# Tuning a minibinder against a Helicobacter pylori repeat protein

The binder covered a long surface running across several helices of a tetratricopeptide repeat protein from Helicobacter pylori, where aromatic and aliphatic side chains lay among charged ones.

Target sequence: AKGVQKDLKKALANFKRGCHLKDGASCVSLGYMYEAGMNVRQNEEEALNLYKKGCSLKEGSGCYNVAVMYYTGKGAPKDLDKATSYYKKGCALGFSGSCKILEVVGKKSDNLQDDAQNDTQDDTQ

The starting design, a helical minibinder of 92 residues: NKKKEELKEAAQDLLNFIKKLIKKLKKEYKELSKKGDNEEIEEIKKRLKEAIKLYKKLAKEEEIDVEELIELHIKAQKLKDQIIIEKAALAQ

In silico complex, binder last:
């Protein structure tokens, strides 16, 4: 019993430190550890928060992961508009997987019609 | 038609992504095999099998639908995230 668990404990500590120091990639890795329960108790809400922090730090993979969590309803209620918004952010930051997915899913984020208004999409309720 | 062409293009991009991941894992497997670390080799073999399975599943699809493409894309990205963490636990 020596090696694997100690290595994950060291990785966790390093990702926590990196995220605290505003390394967006570390925040994303830490978020995945919480999502998967790797050396921590699994916690999807914490994972989502950490992915959002990575996204705000310009890490495109963080934006992608936020989009996936809203798309699947993990860590927060399913919300396709937010998912699309975060896919767009990841694409704009150079995370190319988000760009291609965004083009094919046919989301109505701003949609085809552009209803012109620009938006007030959410307050149409 | 246009949406179908975009779907094929996205599927091809995902295949290329998984192929690059497989190449990285094969290189890593060869290097670790020289060192003889069995637990680390077994993790890489497991990730490699998962990546090949994803590649074969996607490569078989002549007409992938949007939901399946998104599902496979998610699985591929989560596999990459897991590999990153496992490498960090080994290397540093």
């Amino acid at each position: 019993a020596k090696g694997v668990q100690k290595d994950l404990k060291k990785a966790l500590a390093n990702f926590k430190r990196g995220c605290h120091l505003k390394d967006g990639a570390s925040c994303v890795s830490l978020g995945y550890m919480y999502e998967a329960g790797m050396n921590v108790r699994q916690n999807e809400e914490e994972a989502l928060n950490l992915y959002k922090k990575g996204c705000s730090l310009k890490e495109g993979s963080g934006c992608y992961n936020v989009a996936v969590m809203y798309y699947t309803g993990k860590g927060a209620p399913k919300d396709l508009d937010k998912a699309t918004s975060y896919y767009k952010k990841g694409c704009a930051l150079g995370f190319s997987g988000s760009c291609k997915i965004l083009e094919v899913v046919g989301k109505k984020s701003d949609n085809l019609q552009d209803d012109a208004q620009n938006d007030t999409q959410d307050d149409t309720q | 038609n246009k949406k179908k062409e975009e779907l094929k293009e996205a599927a091809q991009d995902l295949l290329n992504f998984i192929k690059k991941l497989i190449k990285k894992l094969k290189k890593e497997y060869k290097e670790l095999s020289k060192k003889g670390d069995n637990e680390e080799i077994e993790e890489i073999k497991k990730r490699l099998k998962e990546a090949i399975k994803l590649y074969k599943k996607l490569a078989k699809e002549e007409e992938i639908d949007v939901e399946e493409l998104i599902e496979l894309h998610i699985k591929a990205q989560k596999l990459k995230d897991q590999i990153i963490i496992e490498k960090a636990a080994l290397a540093q």

The binder's third helix supplied most of the initial contacts, with a few more from helix 1. All structures and binding outcomes here are a model's predictions, not measurements. At each step, replacements were made in the current lead, the best design so far, and judged against it.

## Step 1: Glu39→Asp + Ile84→Leu

Together these replacements were predicted to impair binding severely. In helix 2, Asp39 only grazed target Gly3, while in helix 3, Leu84 gave up isoleucine's faint contact with target Ser29. Binder Gln77, Asp81 and Ala88 also lost contacts with target Phe95, Asn65 and Phe15, respectively. Helix 3 may have sat less well, though neither replacement could be blamed individually. Both were discarded.

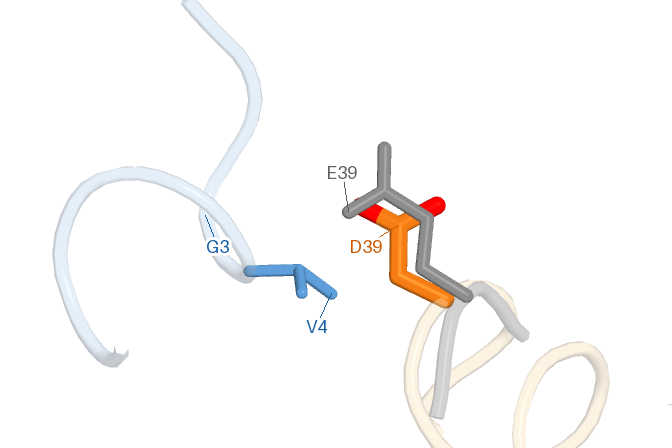
Glu39→Asp beside target Gly3 and Val4, with the old side chain gray, the new one orange and target residues blue. Each close-up shows one of several predicted models, with close polar atoms joined by dashes; only those that persist from model to model count as bonds in the text.

## Step 2: Ile70→Leu

Predicted binding was about the same with leucine. Both isomers rested against target Tyr71 and Ile101 from helix 3, suggesting that this hydrophobic patch accepted either branching pattern. The current lead kept Ile70.

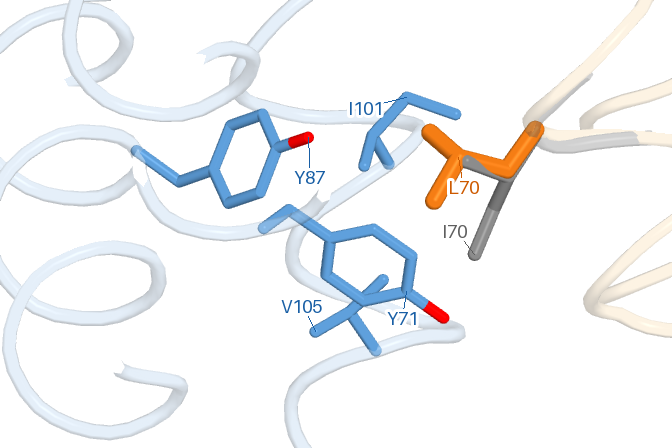
Ile70→Leu among target Tyr71, Tyr87, Ile101 and Val105.

## Step 3: Val66→Thr

By the model, this design was no more or less likely to bind. Threonine, similar to valine in shape but carrying a hydroxyl, settled against target Val104, which valine had only brushed. Neither this helix 3 contact nor a new salt bridge from binder Glu43 to target Lys6 brought a clear benefit, so Val66 stayed.

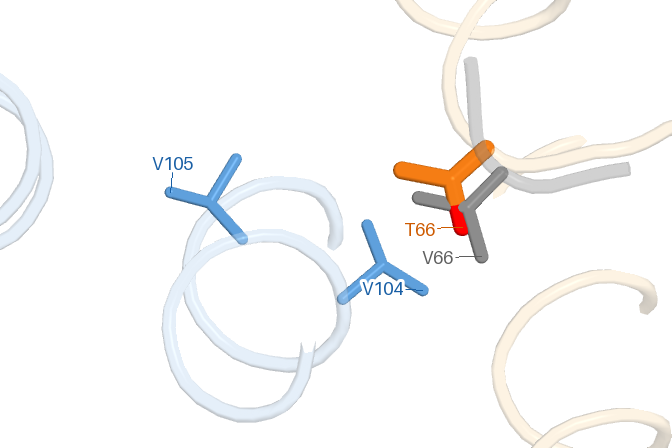
Val66→Thr next to target Val104 and Val105.

## Step 4: Glu9→Arg

Reversing this charge in helix 1 left predicted binding essentially unchanged. Glutamate had formed a salt bridge with target Lys100, whereas arginine found no lasting partner. The bridge seemed dispensable, perhaps because binder Asp13 paired with the same lysine. Arginine was not adopted.

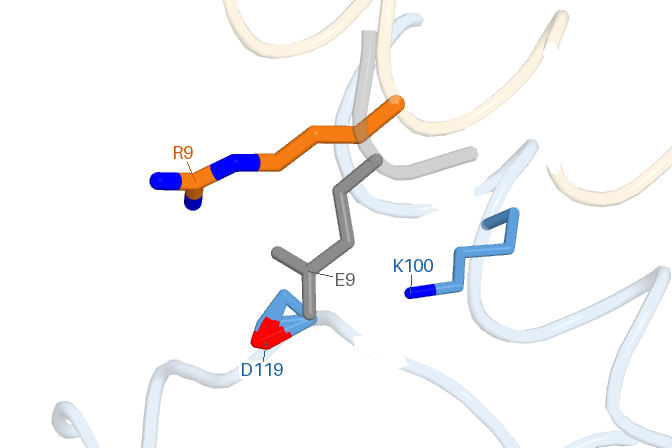
Glu9→Arg with target Lys100 and Asp119.

## Step 5: Lys4→Glu + Ile70→Phe

This pair made the design less likely to bind, by the model. Position 4 in helix 1 had no stable target contact either way. Phe70 reached target Tyr87 as well as Tyr71 and Ile101, but binder Leu7 and Asp13 lost their packing against target Val104 and Lys100. The larger ring may have displaced helix 1, although an effect of the charge reversal could not be excluded. Neither was kept.

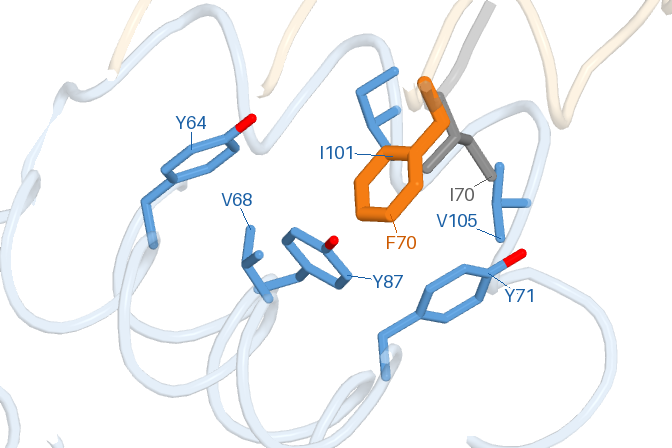
Ile70→Phe amid target residues including Tyr71, Tyr87 and Ile101.

## Step 6: Glu43→Tyr

Tyrosine made no appreciable difference to predicted binding. This helix 2 position lay at the margin of the interface: glutamate had only skimmed target Val4, and the ring found nothing to rest on consistently. The current lead was unchanged.

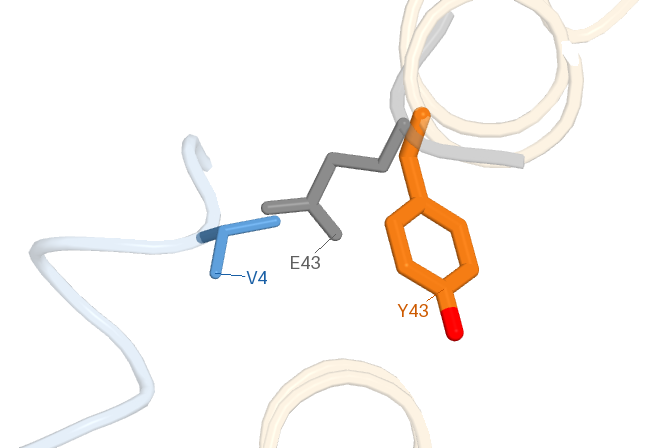
Glu43→Tyr near target Val4.

## Step 7: Ile70→Ser + Asp81→Trp

The model rated this combination far less likely to bind. The small, polar Ser70 still met target Tyr71 but no longer reached Ile101. Further along helix 3, Trp81 spread over target Val28, Ser29, Tyr32 and Ser61, sacrificing aspartate's hydrogen bond to Asn65. Lost hydrophobic cover, excess bulk or both could have been responsible, and the pair was dropped.

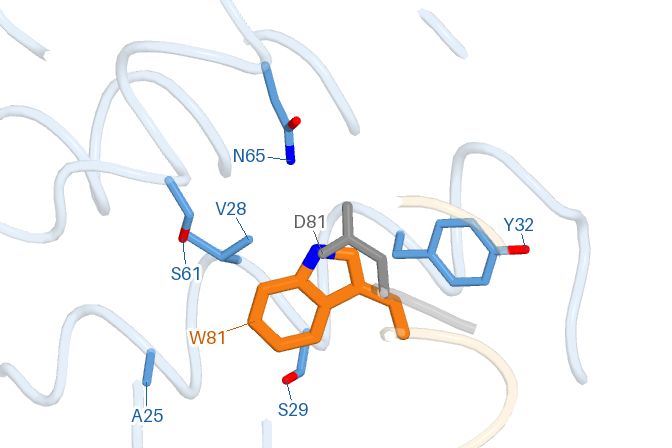
Asp81→Trp with target residues including Val28, Ser29, Tyr32, Ser61 and Asn65.

## Step 8: Ile84→Trp

Tryptophan here was predicted to impair binding. Despite its size, it made only the same glancing contact with target Ser29 as isoleucine. As in step 1, binder Asp81 lost its hydrogen bond to target Asn65, and binder Ala88 left target Phe15. Position 84 may therefore have influenced how its neighbours sat. Ile84 was retained.

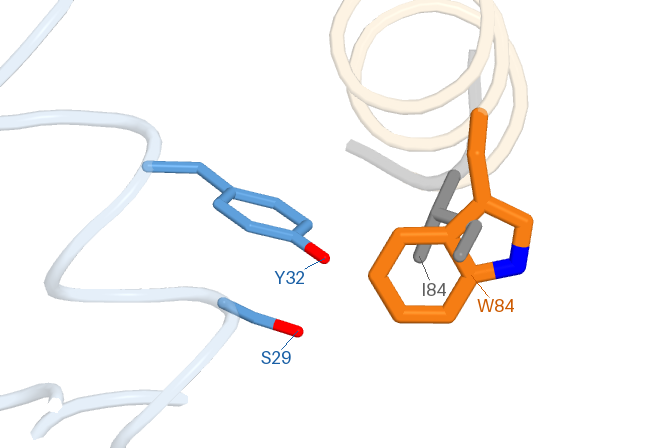
Ile84→Trp beside target Ser29 and Tyr32.

## Step 9: Lys3→Ala + Glu40→Tyr

These two replacements were predicted to improve binding. In helix 2, Glu40 had held a negative charge close to target Asp7. Tyrosine instead hydrogen-bonded to that aspartate and lay against both it and target Val4. Position 3 had no persistent contact before or after, so trading repulsion for packing was the likelier cause, though this step alone could not separate the two. The design became the current lead, with both replacements.

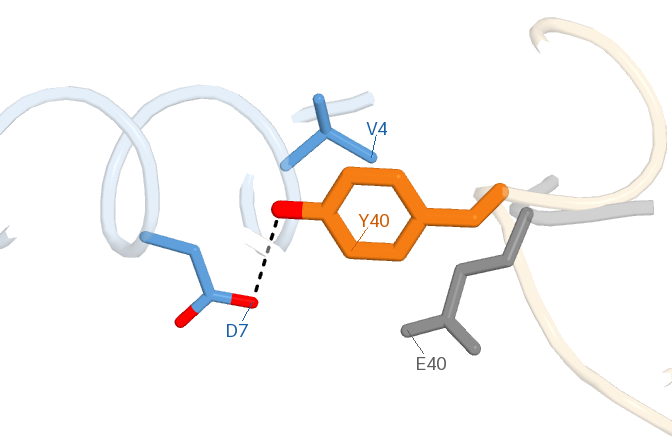
Glu40→Tyr with target Val4 and Asp7.

## Step 10: Glu39→Lys + Tyr40→Arg

With these two positive charges, the design was much less likely to bind, by the model. Glu39 had been lying against target Gly3 and Val4 and hydrogen-bonding to the latter's backbone; lysine scarcely reached either. Arginine might seem a natural partner for target Asp7, yet it held none of tyrosine's contacts. Fit apparently mattered more here than opposite charge, and both replacements were rejected.

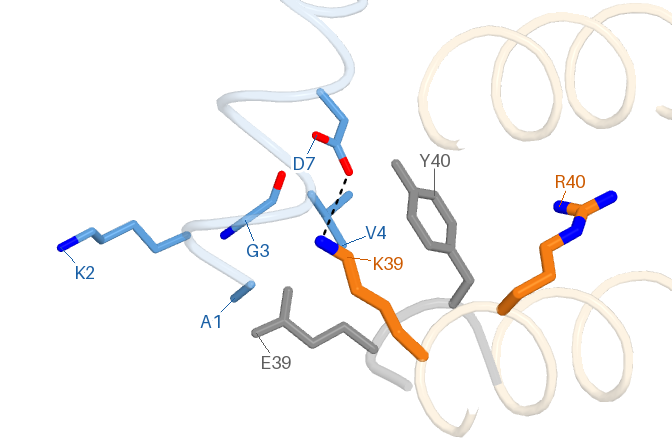
Glu39→Lys + Tyr40→Arg near target residues including Gly3, Val4 and Asp7.

## Step 11: Gln12→Asn

Shortening this helix 1 side chain had no clear effect on predicted binding. Neither amide engaged the target in a sustained way, so there was probably little to gain or lose. Gln12 remained.

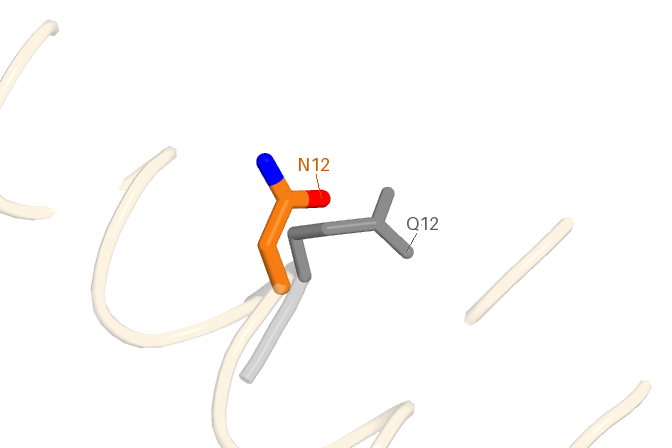
Gln12→Asn, with no target residue close enough to draw.

## Step 12: Ile85→Val

Valine made the design more likely to bind, by the model. Isoleucine had reached from helix 3 to target Phe15, Ser29, Tyr32, Met33 and Met38. One carbon smaller, valine kept only the hydrophobic trio of Phe15, Met33 and Met38, while the hydrogen bond from binder Asp81 to target Asn65, lost in step 9, returned. Less bulk may have let the helix settle more comfortably. Val85 was carried forward.

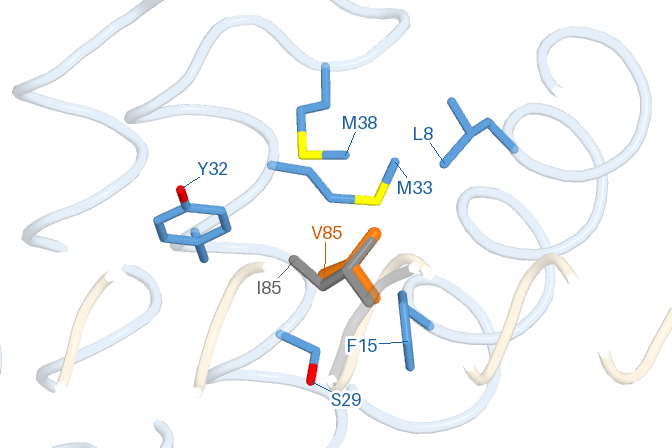
Ile85→Val among target Leu8, Phe15, Ser29, Tyr32, Met33 and Met38.

## Step 13: Gln82→Phe

The prediction for this replacement was impaired binding. Both side chains leaned from helix 3 onto target Tyr32 and Met38, but phenylalanine could not reproduce glutamine's hydrogen bond to Tyr32. Binder Gln77 also parted from target Phe95. The site appeared to prefer an amide to a larger nonpolar ring, and Gln82 stayed.

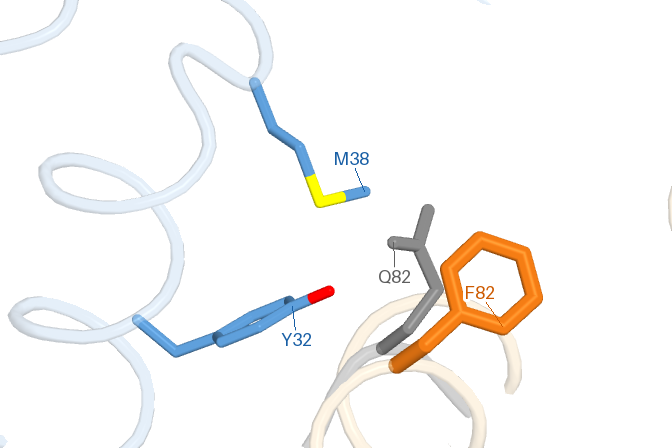
Gln82→Phe next to target Tyr32 and Met38.

## Step 14: Tyr40→Glu

Restoring the original glutamate was predicted to impair binding. Tyrosine's packing and its hydrogen bond to target Asp7 gave way to fleeting contacts with target Val4 and Gln5. Because binder Ala3 remained in place, this reversal isolated position 40 and supported a contribution from tyrosine in step 9. The current lead kept Tyr40.

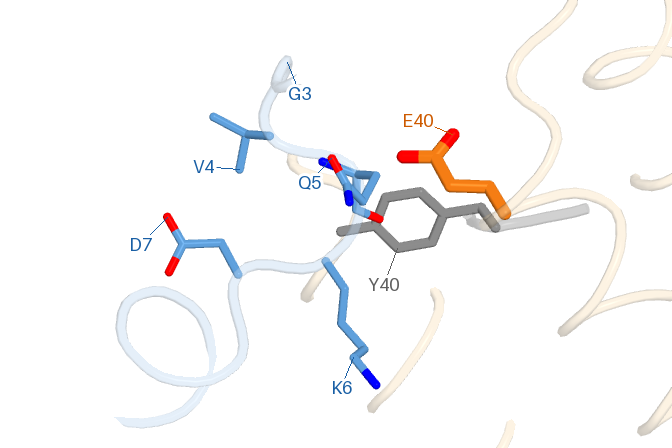
Tyr40→Glu alongside target Gly3 through Asp7.

## Step 15: His73→Asn + Gln82→Phe

By the model, binding became far less likely with this pair. In helix 3, Asn73 kept a hydrogen bond to target Tyr64 and contact with Ile101, but lost histidine's backbone hydrogen bond with Tyr64 and its fit against Gly97. Phe82 again lacked the bond to target Tyr32. The decline exceeded that for Phe82 alone, suggesting that histidine's ring usefully filled the space over the glycine. Neither replacement was kept.

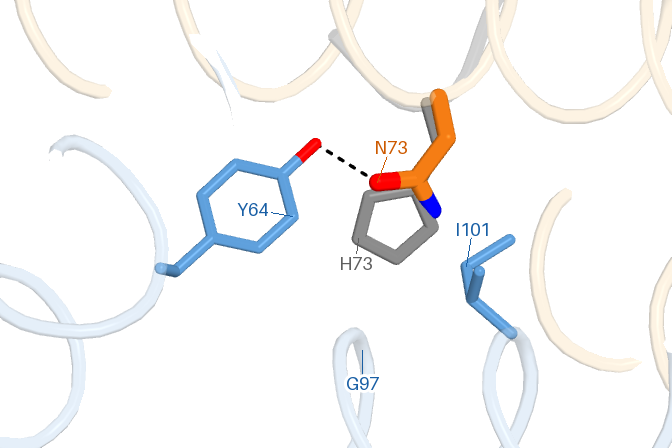
His73→Asn with target Tyr64, Gly97 and Ile101.

## Step 16: Gln92→Asn

A shorter amide at the binder's C-terminus was predicted to improve binding. Glutamine had lain against target Asp7 and Lys10 and hydrogen-bonded to Asn14, whereas asparagine merely brushed Lys10. Far away, binder Glu6 and Leu7 gained packing against target Lys107, and Leu7 against Lys108 too, while binder Tyr40 lost its hydrogen bond to target Asp7. These mixed changes did not clearly explain the result. Asn92 was kept.

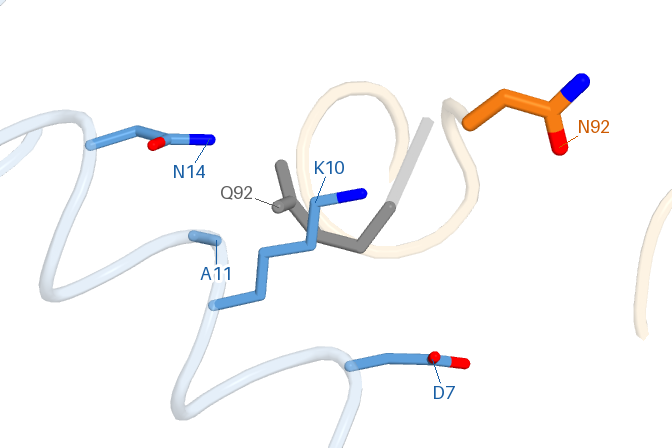
Gln92→Asn near target Asp7, Lys10, Ala11 and Asn14.

## The resulting design and what the target favored

The best design overall came from step 16 and carried Lys3→Ala + Glu40→Tyr + Ile85→Val + Gln92→Asn. By the model, it was far more likely to bind than the starting design, and its interface was predicted with confidence.

Final sequence: NKAKEELKEAAQDLLNFIKKLIKKLKKEYKELSKKGDNEYIEEIKKRLKEAIKLYKKLAKEEEIDVEELIELHIKAQKLKDQIIVEKAALAN

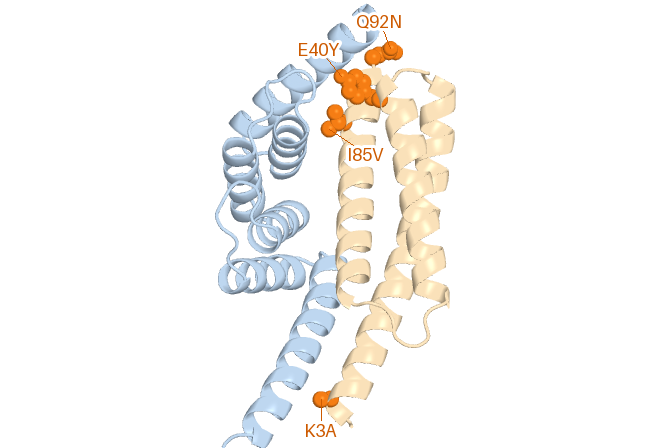
The whole final complex, with the target pale blue, the binder pale orange and side chains that differ from the start as orange spheres.

The predictions favored an interface carried by binder helix 3, with moderately sized aliphatic side chains on the hydrophobic patches: isoleucine or leucine at 70 against target Tyr71 and Ile101, and valine at 85 against target Phe15, Met33 and Met38. Between them, the favored design kept side chains able both to pack and to hydrogen-bond, with His73 at target Tyr64, Asp81 at target Asn65 and Gln82 at target Tyr32.

On helix 2, tyrosine at 40 was preferred to glutamate, probably for its packing and lack of negative charge, since its hydrogen bond did not survive in the best design. Helix 1 covered the stretch around target Lys100 to Lys108 with hydrophobic and acidic residues. Asparagine was favored at 92 for unclear reasons, and Ala3 was never tested alone.

The predictions argued against tryptophan at binder position 84 and phenylalanine at 82. With less certainty, because they came in pairs, they also disfavored aspartate or lysine at 39, arginine at 40, serine or phenylalanine at 70, asparagine at 73, tryptophan at 81 and leucine at 84. Along helix 3, every design that introduced a large aromatic ring was predicted to bind less well, even when the ring touched more of the target.